# Shaping an antibody interface against a Paracoccus DUF3168 protein

The target, a DUF3168 domain-containing protein from Paracoccus: MIPVDAFQTAVRVVLLADPVISQHVAPAHIRVGTLRPAQMPALIIAPTRSEILGRASGGQIVAELRAMMHVWASADDDSNVAQTLGAAAVMALLDAPRGPGFAVDDWERPALVWTEDPGVGGAAHGAIAMRAVIRWKD

The starting antibody Fv: VH: QVQLVQSGAEVKKPGASVKVSCKASGYDFTESQMNWMRQAPGQGLEWMGWIIFAIRKTKYADKFQGRVTFTLDTSISTAYMELSRLRSDDTAVYYCARTNLTDLYLFYWGQGTLVTVSS VL: DVVMTQSPLSLPVTLGQPASISCRSSQSVYSSARGEMLHWYLQKPGQSPQLLIYKASNRDSGVPDRFSGSGSGTDFTLKISRVEAEDVGVYYCMQYLHLPMTFGQGTKLEIK

A model of the two together, with the target as the first chain:
Amino acid sequence: MIPVDAFQTAVRVVLLADPVISQHVAPAHIRVGTLRPAQMPALIIAPTRSEILGRASGGQIVAELRAMMHVWASADDDSNVAQTLGAAAVMALLDAPRGPGFAVDDWERPALVWTEDPGVGGAAHGAIAMRAVIRWKD
Amino acid sequence: QVQLVQSGAEVKKPGASVKVSCKASGYDFTESQMNWMRQAPGQGLEWMGWIIFAIRKTKYADKFQGRVTFTLDTSISTAYMELSRLRSDDTAVYYCARTNLTDLYLFYWGQGTLVTVSS
Amino acid sequence: DVVMTQSPLSLPVTLGQPASISCRSSQSVYSSARGEMLHWYLQKPGQSPQLLIYKASNRDSGVPDRFSGSGSGTDFTLKISRVEAEDVGVYYCMQYLHLPMTFGQGTKLEIK
């Protein structure tokens, strides 16, 4: 089984540990979940796409993980909150997230793109793309 | 009930190093932050830094940067604090204290380890 | 660093009488995400610190209702409505909104 849960947990822990993020986002709003949260600000880890790439030495399996993380802040917040969170999240994930049950062979530095909220106006929405090649022993 | 059990008291000479252990029984460290504090005799509490178990990230207080190292042995659920180049003003009770990254106020403290530095 | 200033530093109290301890931070310890990240600990003689009040006003499980906390932003107060012998020790306020985590100097409560 590809350890997607372990990877997502490592990402969440990196974000929870960041002092800037923790000042602006409640812990319950840093989660795997729906793209548009009911409560903001939030950091939402969208469902992770995975693909097995092959085998490595020592009985290990190699997979590619692709995930989007979404930064949400409402217009009722300080306009700097969205940009502060987006910058902090990218900075916190410059290095590959580490965790039990997998190793990261390749980590693409995350890139942030700001988008318009297609729903109710007055929310800022950023998307952060993440790509990892991971290995683990099944 | 989570318990943190620390290693016993130590007597060291100036210039030596000390390594204090902190064993946690029976729980998942995934979202845990292990902090180290010290308390000199008759004085208040001083934060030395933390280690986040799941991601092996450390943060050291500026005062201790370069002299302190935090490590983990996951196989026995034990955290370690090593302080080098000891001075007489390093004489203190050293505490480990665990909290969750989701609250950062609910600390479970070890019983403390007295480290005495004397010539 | 956020400096936490407690007063008084020594607090002799007659049994059954009220006690009040002030804690002032050099900058706000409030955030909308986390609330008031100001907490009160009691260190009884020979023991590790134990949590009394978290987030300014919330009693930890098992803490008697004679302990109460109040305040916001930079000014906080711990009150004991009727001091009992078991309340002897050193009281610390602590903030952990900002790194580094910082403590007040401590208030030593004694029975006179």

The site is a helical stretch of the target and its neighbouring loops. VH faces target Arg12 and a nonpolar patch formed by Val13, Val14, Leu16 and Ala17. VL faces target Pro19 and the segment from Ser22 to Pro27, where a helix runs into a loop. Antibody residues are marked VH or VL and numbered sequentially along each chain; unmarked residues belong to the target.

All structures and outcomes here come from computation on the interface, not from experiment. Each trial makes its swaps in the parent sequence, meaning the best design so far, and is judged against it.

## The light-chain loops and CDR-H3

Q: Trial 1 makes VH T30S in CDR-H1 and VL R34Y in CDR-L1. How does it fare?

A: It comes out far behind in the prediction. In the parent sequence, VL Arg34 hydrogen-bonds to the Ser22 backbone and rests against Ser22 and Pro27, while VH Thr30 only grazes Thr9 and Val13. The variant cannot be placed reliably, so its contacts are unknown. Arginine has more to lose and is the likelier cause, but the swaps are not separated.

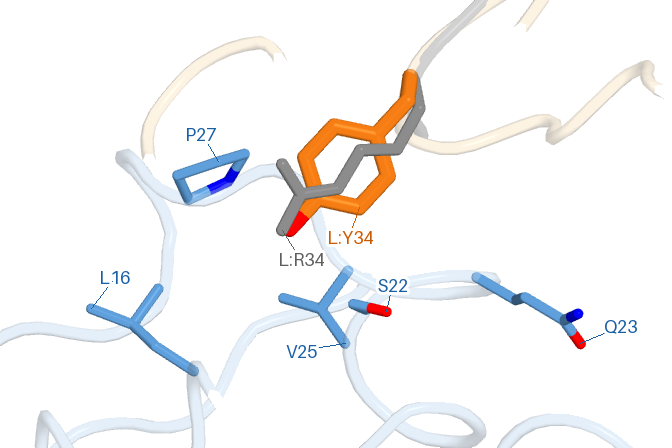
VL R34Y overlaid on the parent pose, with the old side chain gray, the new one orange, and target Leu16, Ser22, Gln23, Val25 and Pro27 blue. In every panel, a dashed line is a polar contact in that particular model; the text goes by what most predictions agree on, which may be fewer bonds.

Q: What does VL R34F/L97F, in CDR-L1 and CDR-L3, do in trial 2?

A: The pair is predicted to be very harmful, and no dependable pose emerges. Phenylalanine cannot supply a side-chain hydrogen bond to Ser22. VL Leu97 lies against Gln23 and bonds to it through its own backbone, an arrangement that a rigid ring might also disturb.

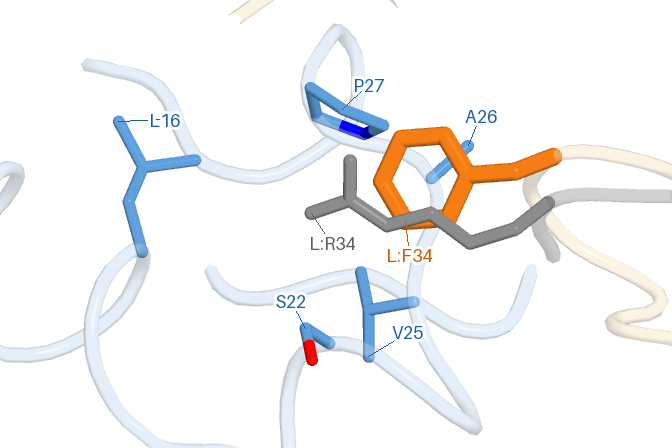
VL R34F overlaid on the parent pose, beside target Leu16, Ser22, Val25, Ala26 and Pro27.

Q: Trial 3 combines VH L101S in CDR-H3 with VL L97Y. What follows?

A: The design falls far behind in the prediction, with its placement uncertain. VH Leu101 normally covers Leu16, and a small polar serine would probably leave that greasy surface exposed. Tyrosine at VL 97, next to Gln23, may share the blame.

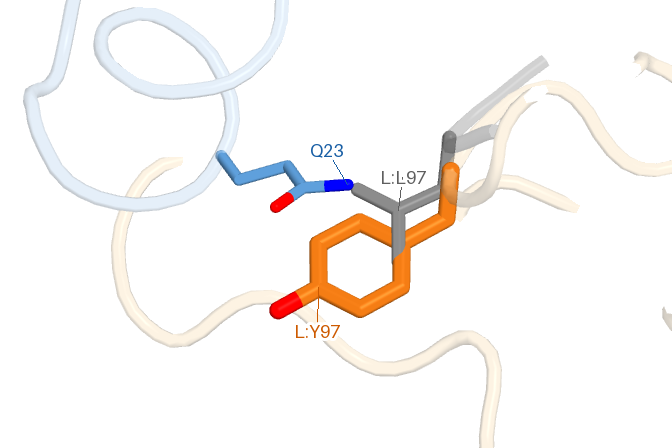
VL L97Y beside target Gln23.

Q: What happens when trial 4 makes VL R34N alone?

A: This swap is predicted to be very harmful by itself. Asparagine can donate hydrogen bonds, but it is uncharged and much shorter than arginine, so it may be unable to span Ser22 and Pro27. Without a trustworthy pose, that remains an inference. The starting design is still the parent sequence.

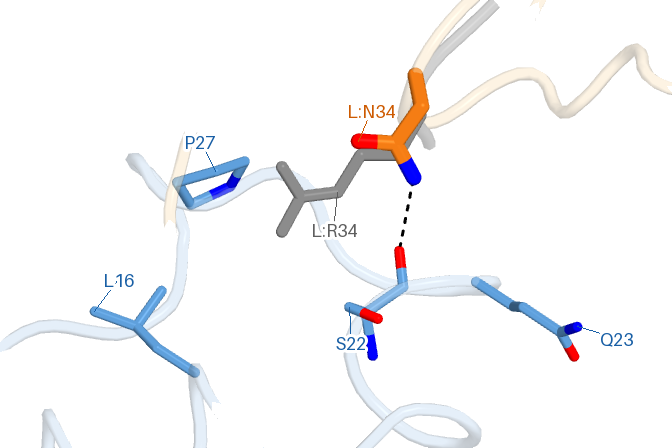
VL R34N with target Leu16, Ser22, Gln23 and Pro27.

## Along the helical face from Arg12 to Ser22

Q: Trial 5 pairs VH E31T in CDR-H1 with VL L99Y in CDR-L3. How do they compare with the parent sequence?

A: They come out ahead in the prediction, and both are carried forward. VH Glu31 gives up a salt bridge with Arg12, and threonine only brushes Arg12, Val13 and Leu16. VL Tyr99 sits on Pro19 as leucine does, while VH Leu101 gains contact with Ala17. Aromatic rings often stack well on proline, which could outweigh the lost charge pair, though neither swap is tested alone.

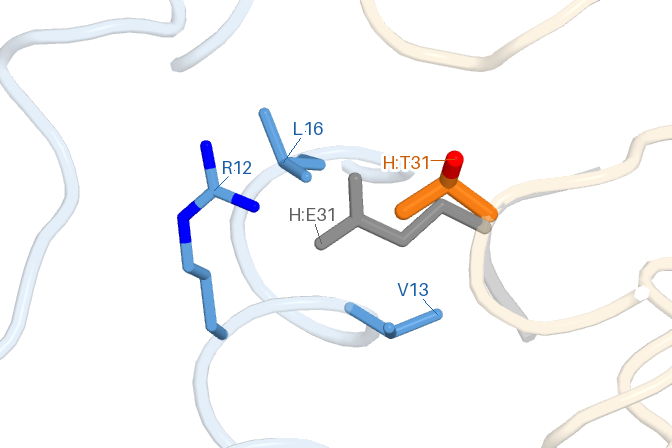
VH E31T with target Arg12, Val13 and Leu16.

Q: What is the effect of VH I52V/T102E, in CDR-H2 and CDR-H3, in trial 6?

A: It is predicted to be helpful, and both swaps join the parent sequence. VH 102 trades threonine's contact with Pro27 for a glutamate salt bridge with Arg12. VH Ile52 leans on Ala17, whereas the shorter valine hardly reaches Ala17 or Val13. Giving Arg12 an acidic partner again, now from CDR-H3, is a plausible source of the gain, but valine may contribute too.

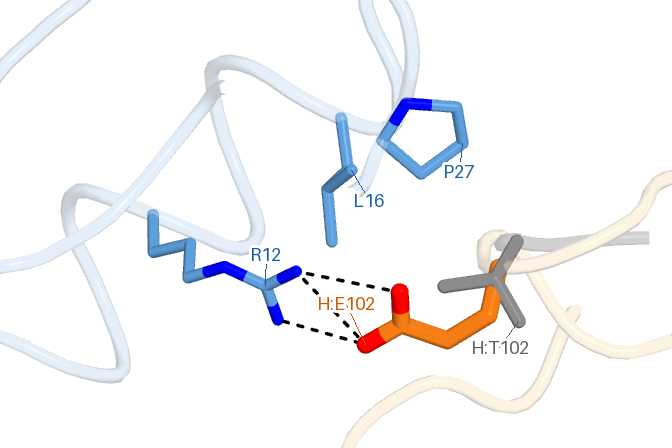
VH T102E with target Arg12, Leu16 and Pro27.

Q: Trial 7 introduces VH V52Y/L101F. Where does it land?

A: It lands far behind in the prediction, with no reliable pose. In the parent sequence, VH Leu101 fits against Leu16 and Ala17, and VH Val52 skims Val13 and Ala17. Large rings at both positions may crowd the helix, although either could be responsible alone.

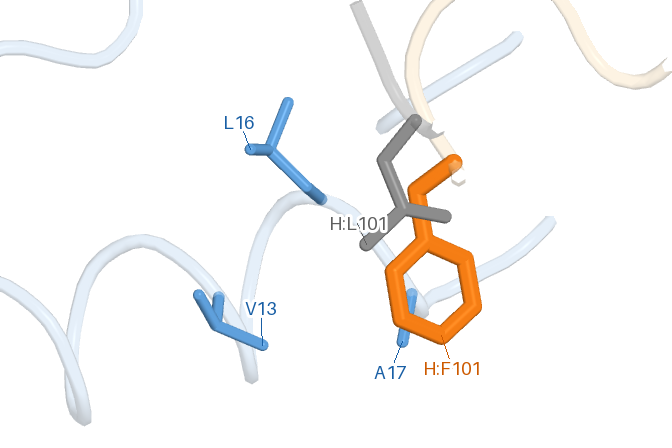
VH L101F with target Val13, Leu16 and Ala17.

Q: How does trial 8 fare with VH L104K in CDR-H3 and VL Y99L?

A: The combination is predicted to be very harmful. Lysine forms a hydrogen bond to Ser22, which VH Leu104 scarcely reaches, and the restored leucine at VL 99 still meets Pro19. These contacts do not explain the drop. Possible costs are the loss of the ring over Pro19 and the partial burial of a charge.

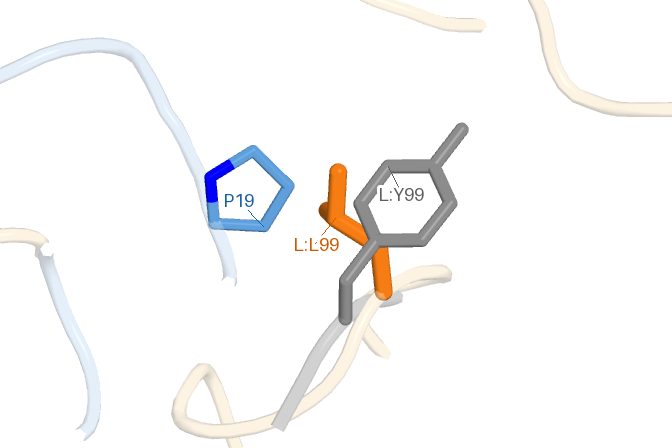
VL Y99L beside target Pro19.

## From Leu16 to the loop at Pro27

Q: Trial 9 makes VL R34I/H98K, in CDR-L1 and CDR-L3. What is the result?

A: It comes out behind in the prediction. Isoleucine touches Ala26 but keeps neither arginine's bond to the Ser22 backbone nor its contact with Pro27. VL His98 hydrogen-bonds to Gln23, which lysine merely grazes. Each swap removes a polar interaction, so either could matter.

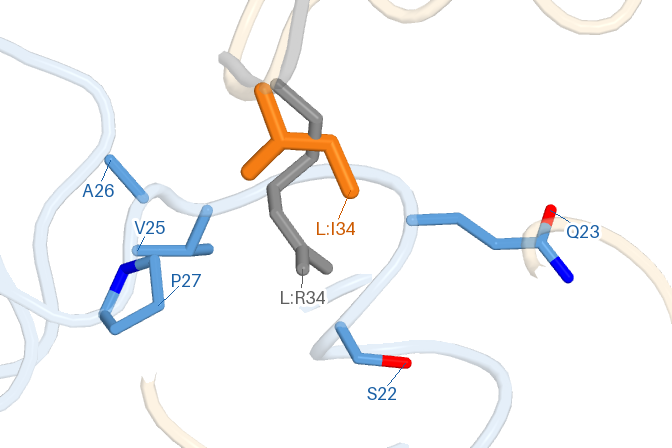
VL R34I with target Ser22, Gln23, Val25, Ala26 and Pro27.

Q: Trial 10 makes VL R34N in the current parent sequence. How does it do here?

A: The swap is again predicted to be harmful, though by a smaller margin than in trial 4. Asparagine keeps the bond to the Ser22 backbone but loses Pro27, and nearby VL Ser31 loses its hydrogen bond to the Gln23 backbone. Bonding to Ser22 therefore seems insufficient; arginine's length may also help seat the loop.

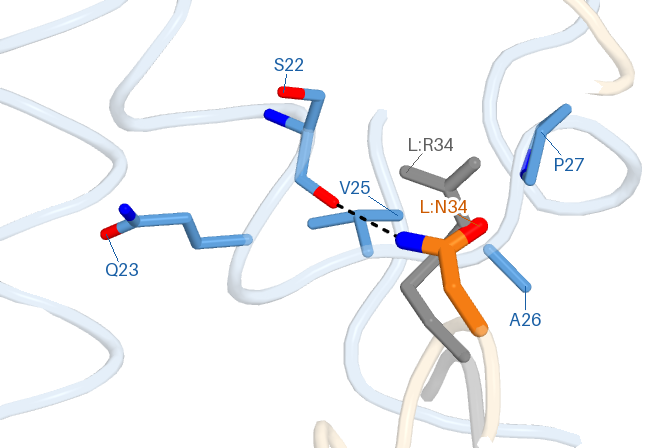
VL R34N with target Ser22, Gln23, Val25, Ala26 and Pro27.

Q: What do VH L101M and VL Y99V do together in trial 11?

A: They put the design far behind in the prediction. Methionine still covers Leu16 and Ala17, and valine still meets Pro19, so the contacts offer no clear reason. As in trial 8, a large drop accompanies the removal of VL Tyr99. That suggests the ring matters, although both trials include another swap.

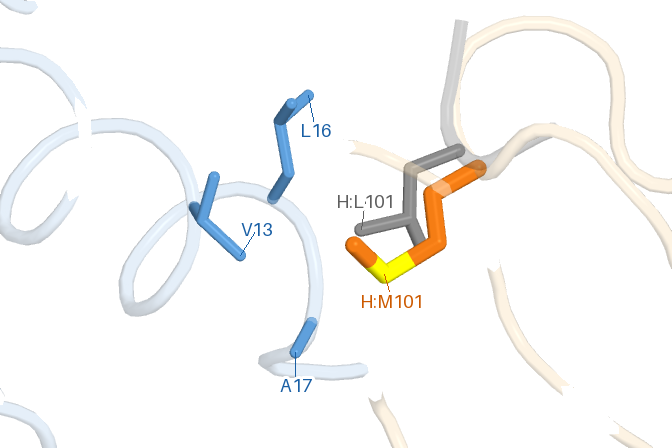
VH L101M with target Val13, Leu16 and Ala17.

Q: Trial 12 tries VL R34H/H98F. How does it compare?

A: It trails the parent sequence in the prediction. Histidine at VL 34 preserves both the Ser22 backbone bond and the Pro27 contact, and VL Ala33 picks up Ala26. Phenylalanine at VL 98 lies against Gln23 but cannot hydrogen-bond to it. That missing bond is the visible suspect, though losing arginine's charge may also count.

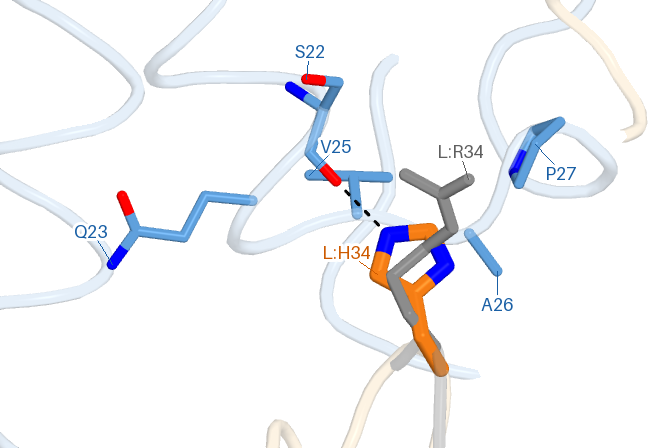
VL R34H with target Ser22, Gln23, Val25, Ala26 and Pro27.

Q: What comes of VL S31G/R34K, both in CDR-L1, in trial 13?

A: The pair is predicted to be harmful. Lysine retains the positive charge and the Ser22 backbone bond, but rests on Ser22 in place of Pro27. Glycine gives up serine's bond to the Gln23 backbone and makes no lasting contact; it may also loosen the loop. A new contact between VH Trp50 and Ala17 apparently does not compensate.

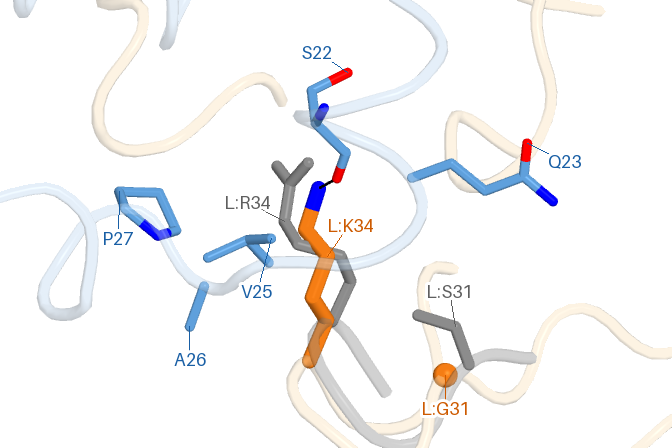
VL S31G/R34K with target Ser22, Gln23, Val25, Ala26 and Pro27.

## CDR-H2 and the heavy-chain side of the site

Q: Trial 14 makes the single CDR-H2 swap VH A54E. What happens?

A: It comes out behind in the prediction. Alanine sits at the very edge of Arg98, Gly99 and Pro100. Glutamate reaches Pro100 but forms no salt bridge with Arg98, so it may pay to shed water from its charge while getting little back.

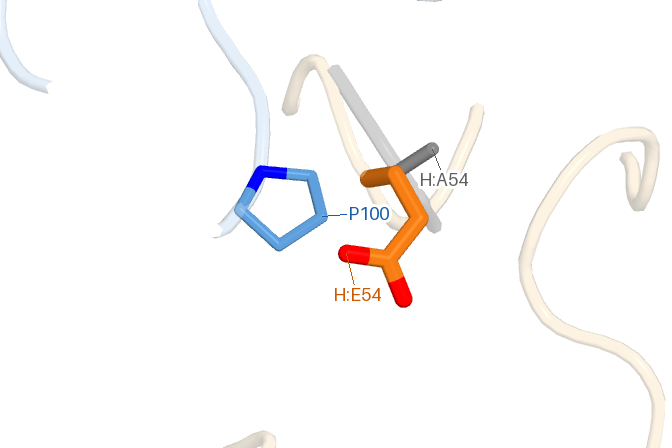
VH A54E beside target Pro100.

Q: Trial 15 makes VH A54Y at the same position. What happens?

A: Tyrosine is predicted to be helpful and enters the parent sequence. Where alanine only skirts the target loop, tyrosine nestles between Thr9, Ala10 and Val13 on the helix and Gly99 and Pro100 on the loop, and hydrogen-bonds to the Ala6 backbone. Neighbouring VH Ile55 also gains Ala10. The credit belongs to this lone swap, probably because the ring fills a groove while its hydroxyl finds a polar partner.

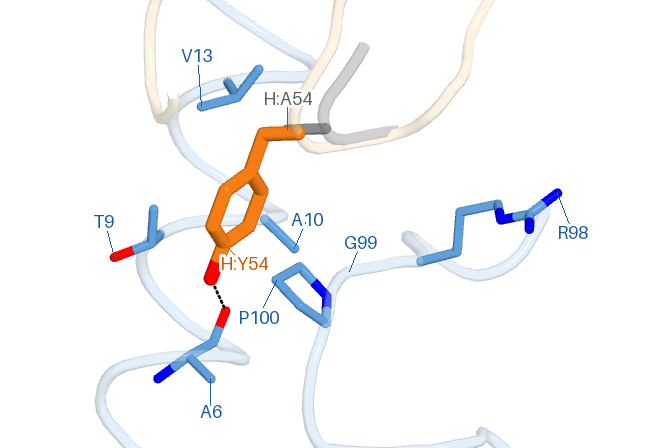
VH A54Y with target Ala6, Thr9, Ala10, Val13, Arg98, Gly99 and Pro100.

Q: How does VH I55F/E102Y, in CDR-H2 and CDR-H3, fare in trial 16?

A: It falls far behind in the prediction. Phenylalanine keeps isoleucine's contacts with Val13, Val14 and Arg98 but loses Ala10. Tyrosine at VH 102 replaces the Arg12 salt bridge with a hydrogen bond and spreads over Leu16 and Pro27. The added surface seems not to repay the lost charge pair, the altered fit at VH 55, or both.

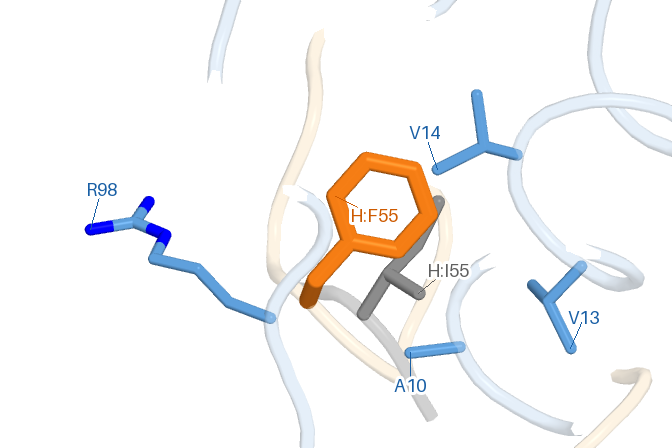
VH I55F with target Ala10, Val13, Val14 and Arg98.

## The whole interface

The best design is the one from trial 15. It carries VH E31T/I52V/A54Y/T102E and VL L99Y, comes out far ahead of the start in the prediction, and has a confidently modelled interface.

Its sequence: VH: QVQLVQSGAEVKKPGASVKVSCKASGYDFTTSQMNWMRQAPGQGLEWMGWIVFYIRKTKYADKFQGRVTFTLDTSISTAYMELSRLRSDDTAVYYCARTNLEDLYLFYWGQGTLVTVSS VL: DVVMTQSPLSLPVTLGQPASISCRSSQSVYSSARGEMLHWYLQKPGQSPQLLIYKASNRDSGVPDRFSGSGSGTDFTLKISRVEAEDVGVYYCMQYLHYPMTFGQGTKLEIK

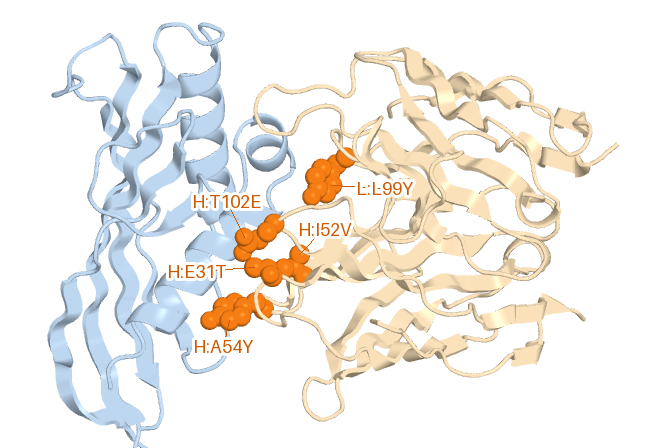
The whole final complex, with the target pale blue, the antibody pale orange, and side chains that differ from the start as orange spheres.

On the heavy-chain side, the predictions favor tyrosine at VH 54, lying between the helix and the Pro100 loop and bonding to the Ala6 backbone. This is the only gain traced to a single swap. Paired swaps also point to medium aliphatic side chains on the nonpolar patch, with VH Ile55 over Ala10, Val13 and Val14 and VH Leu101 over Leu16 and Ala17, and to an acid at VH 102 facing Arg12.

On the light-chain side, they favor an aromatic ring at VL 99 over Pro19 and hydrogen-bonding groups around the end of the helix. VL Arg34 reaches both the Ser22 backbone and Pro27, VL Ser31 bonds to the Gln23 backbone, and VL His98 bonds to Gln23. VL Leu97 against Gln23 and VL Ala33 against His24 and Val25 complete the fit.

The predictions argue against replacing VL Arg34, since every design that does so falls behind, and against glutamate at VH 54. With less certainty, because the swaps come in pairs, they disfavor bulky rings at VH 52, VH 55, VH 101, VH 102 or VL 97, lysine at VH 104, and an aliphatic residue in place of VL Tyr99. Added contact is not enough in itself: the favored design fills the available space while keeping a charged partner for Arg12 and hydrogen bonds to Ser22 and Gln23.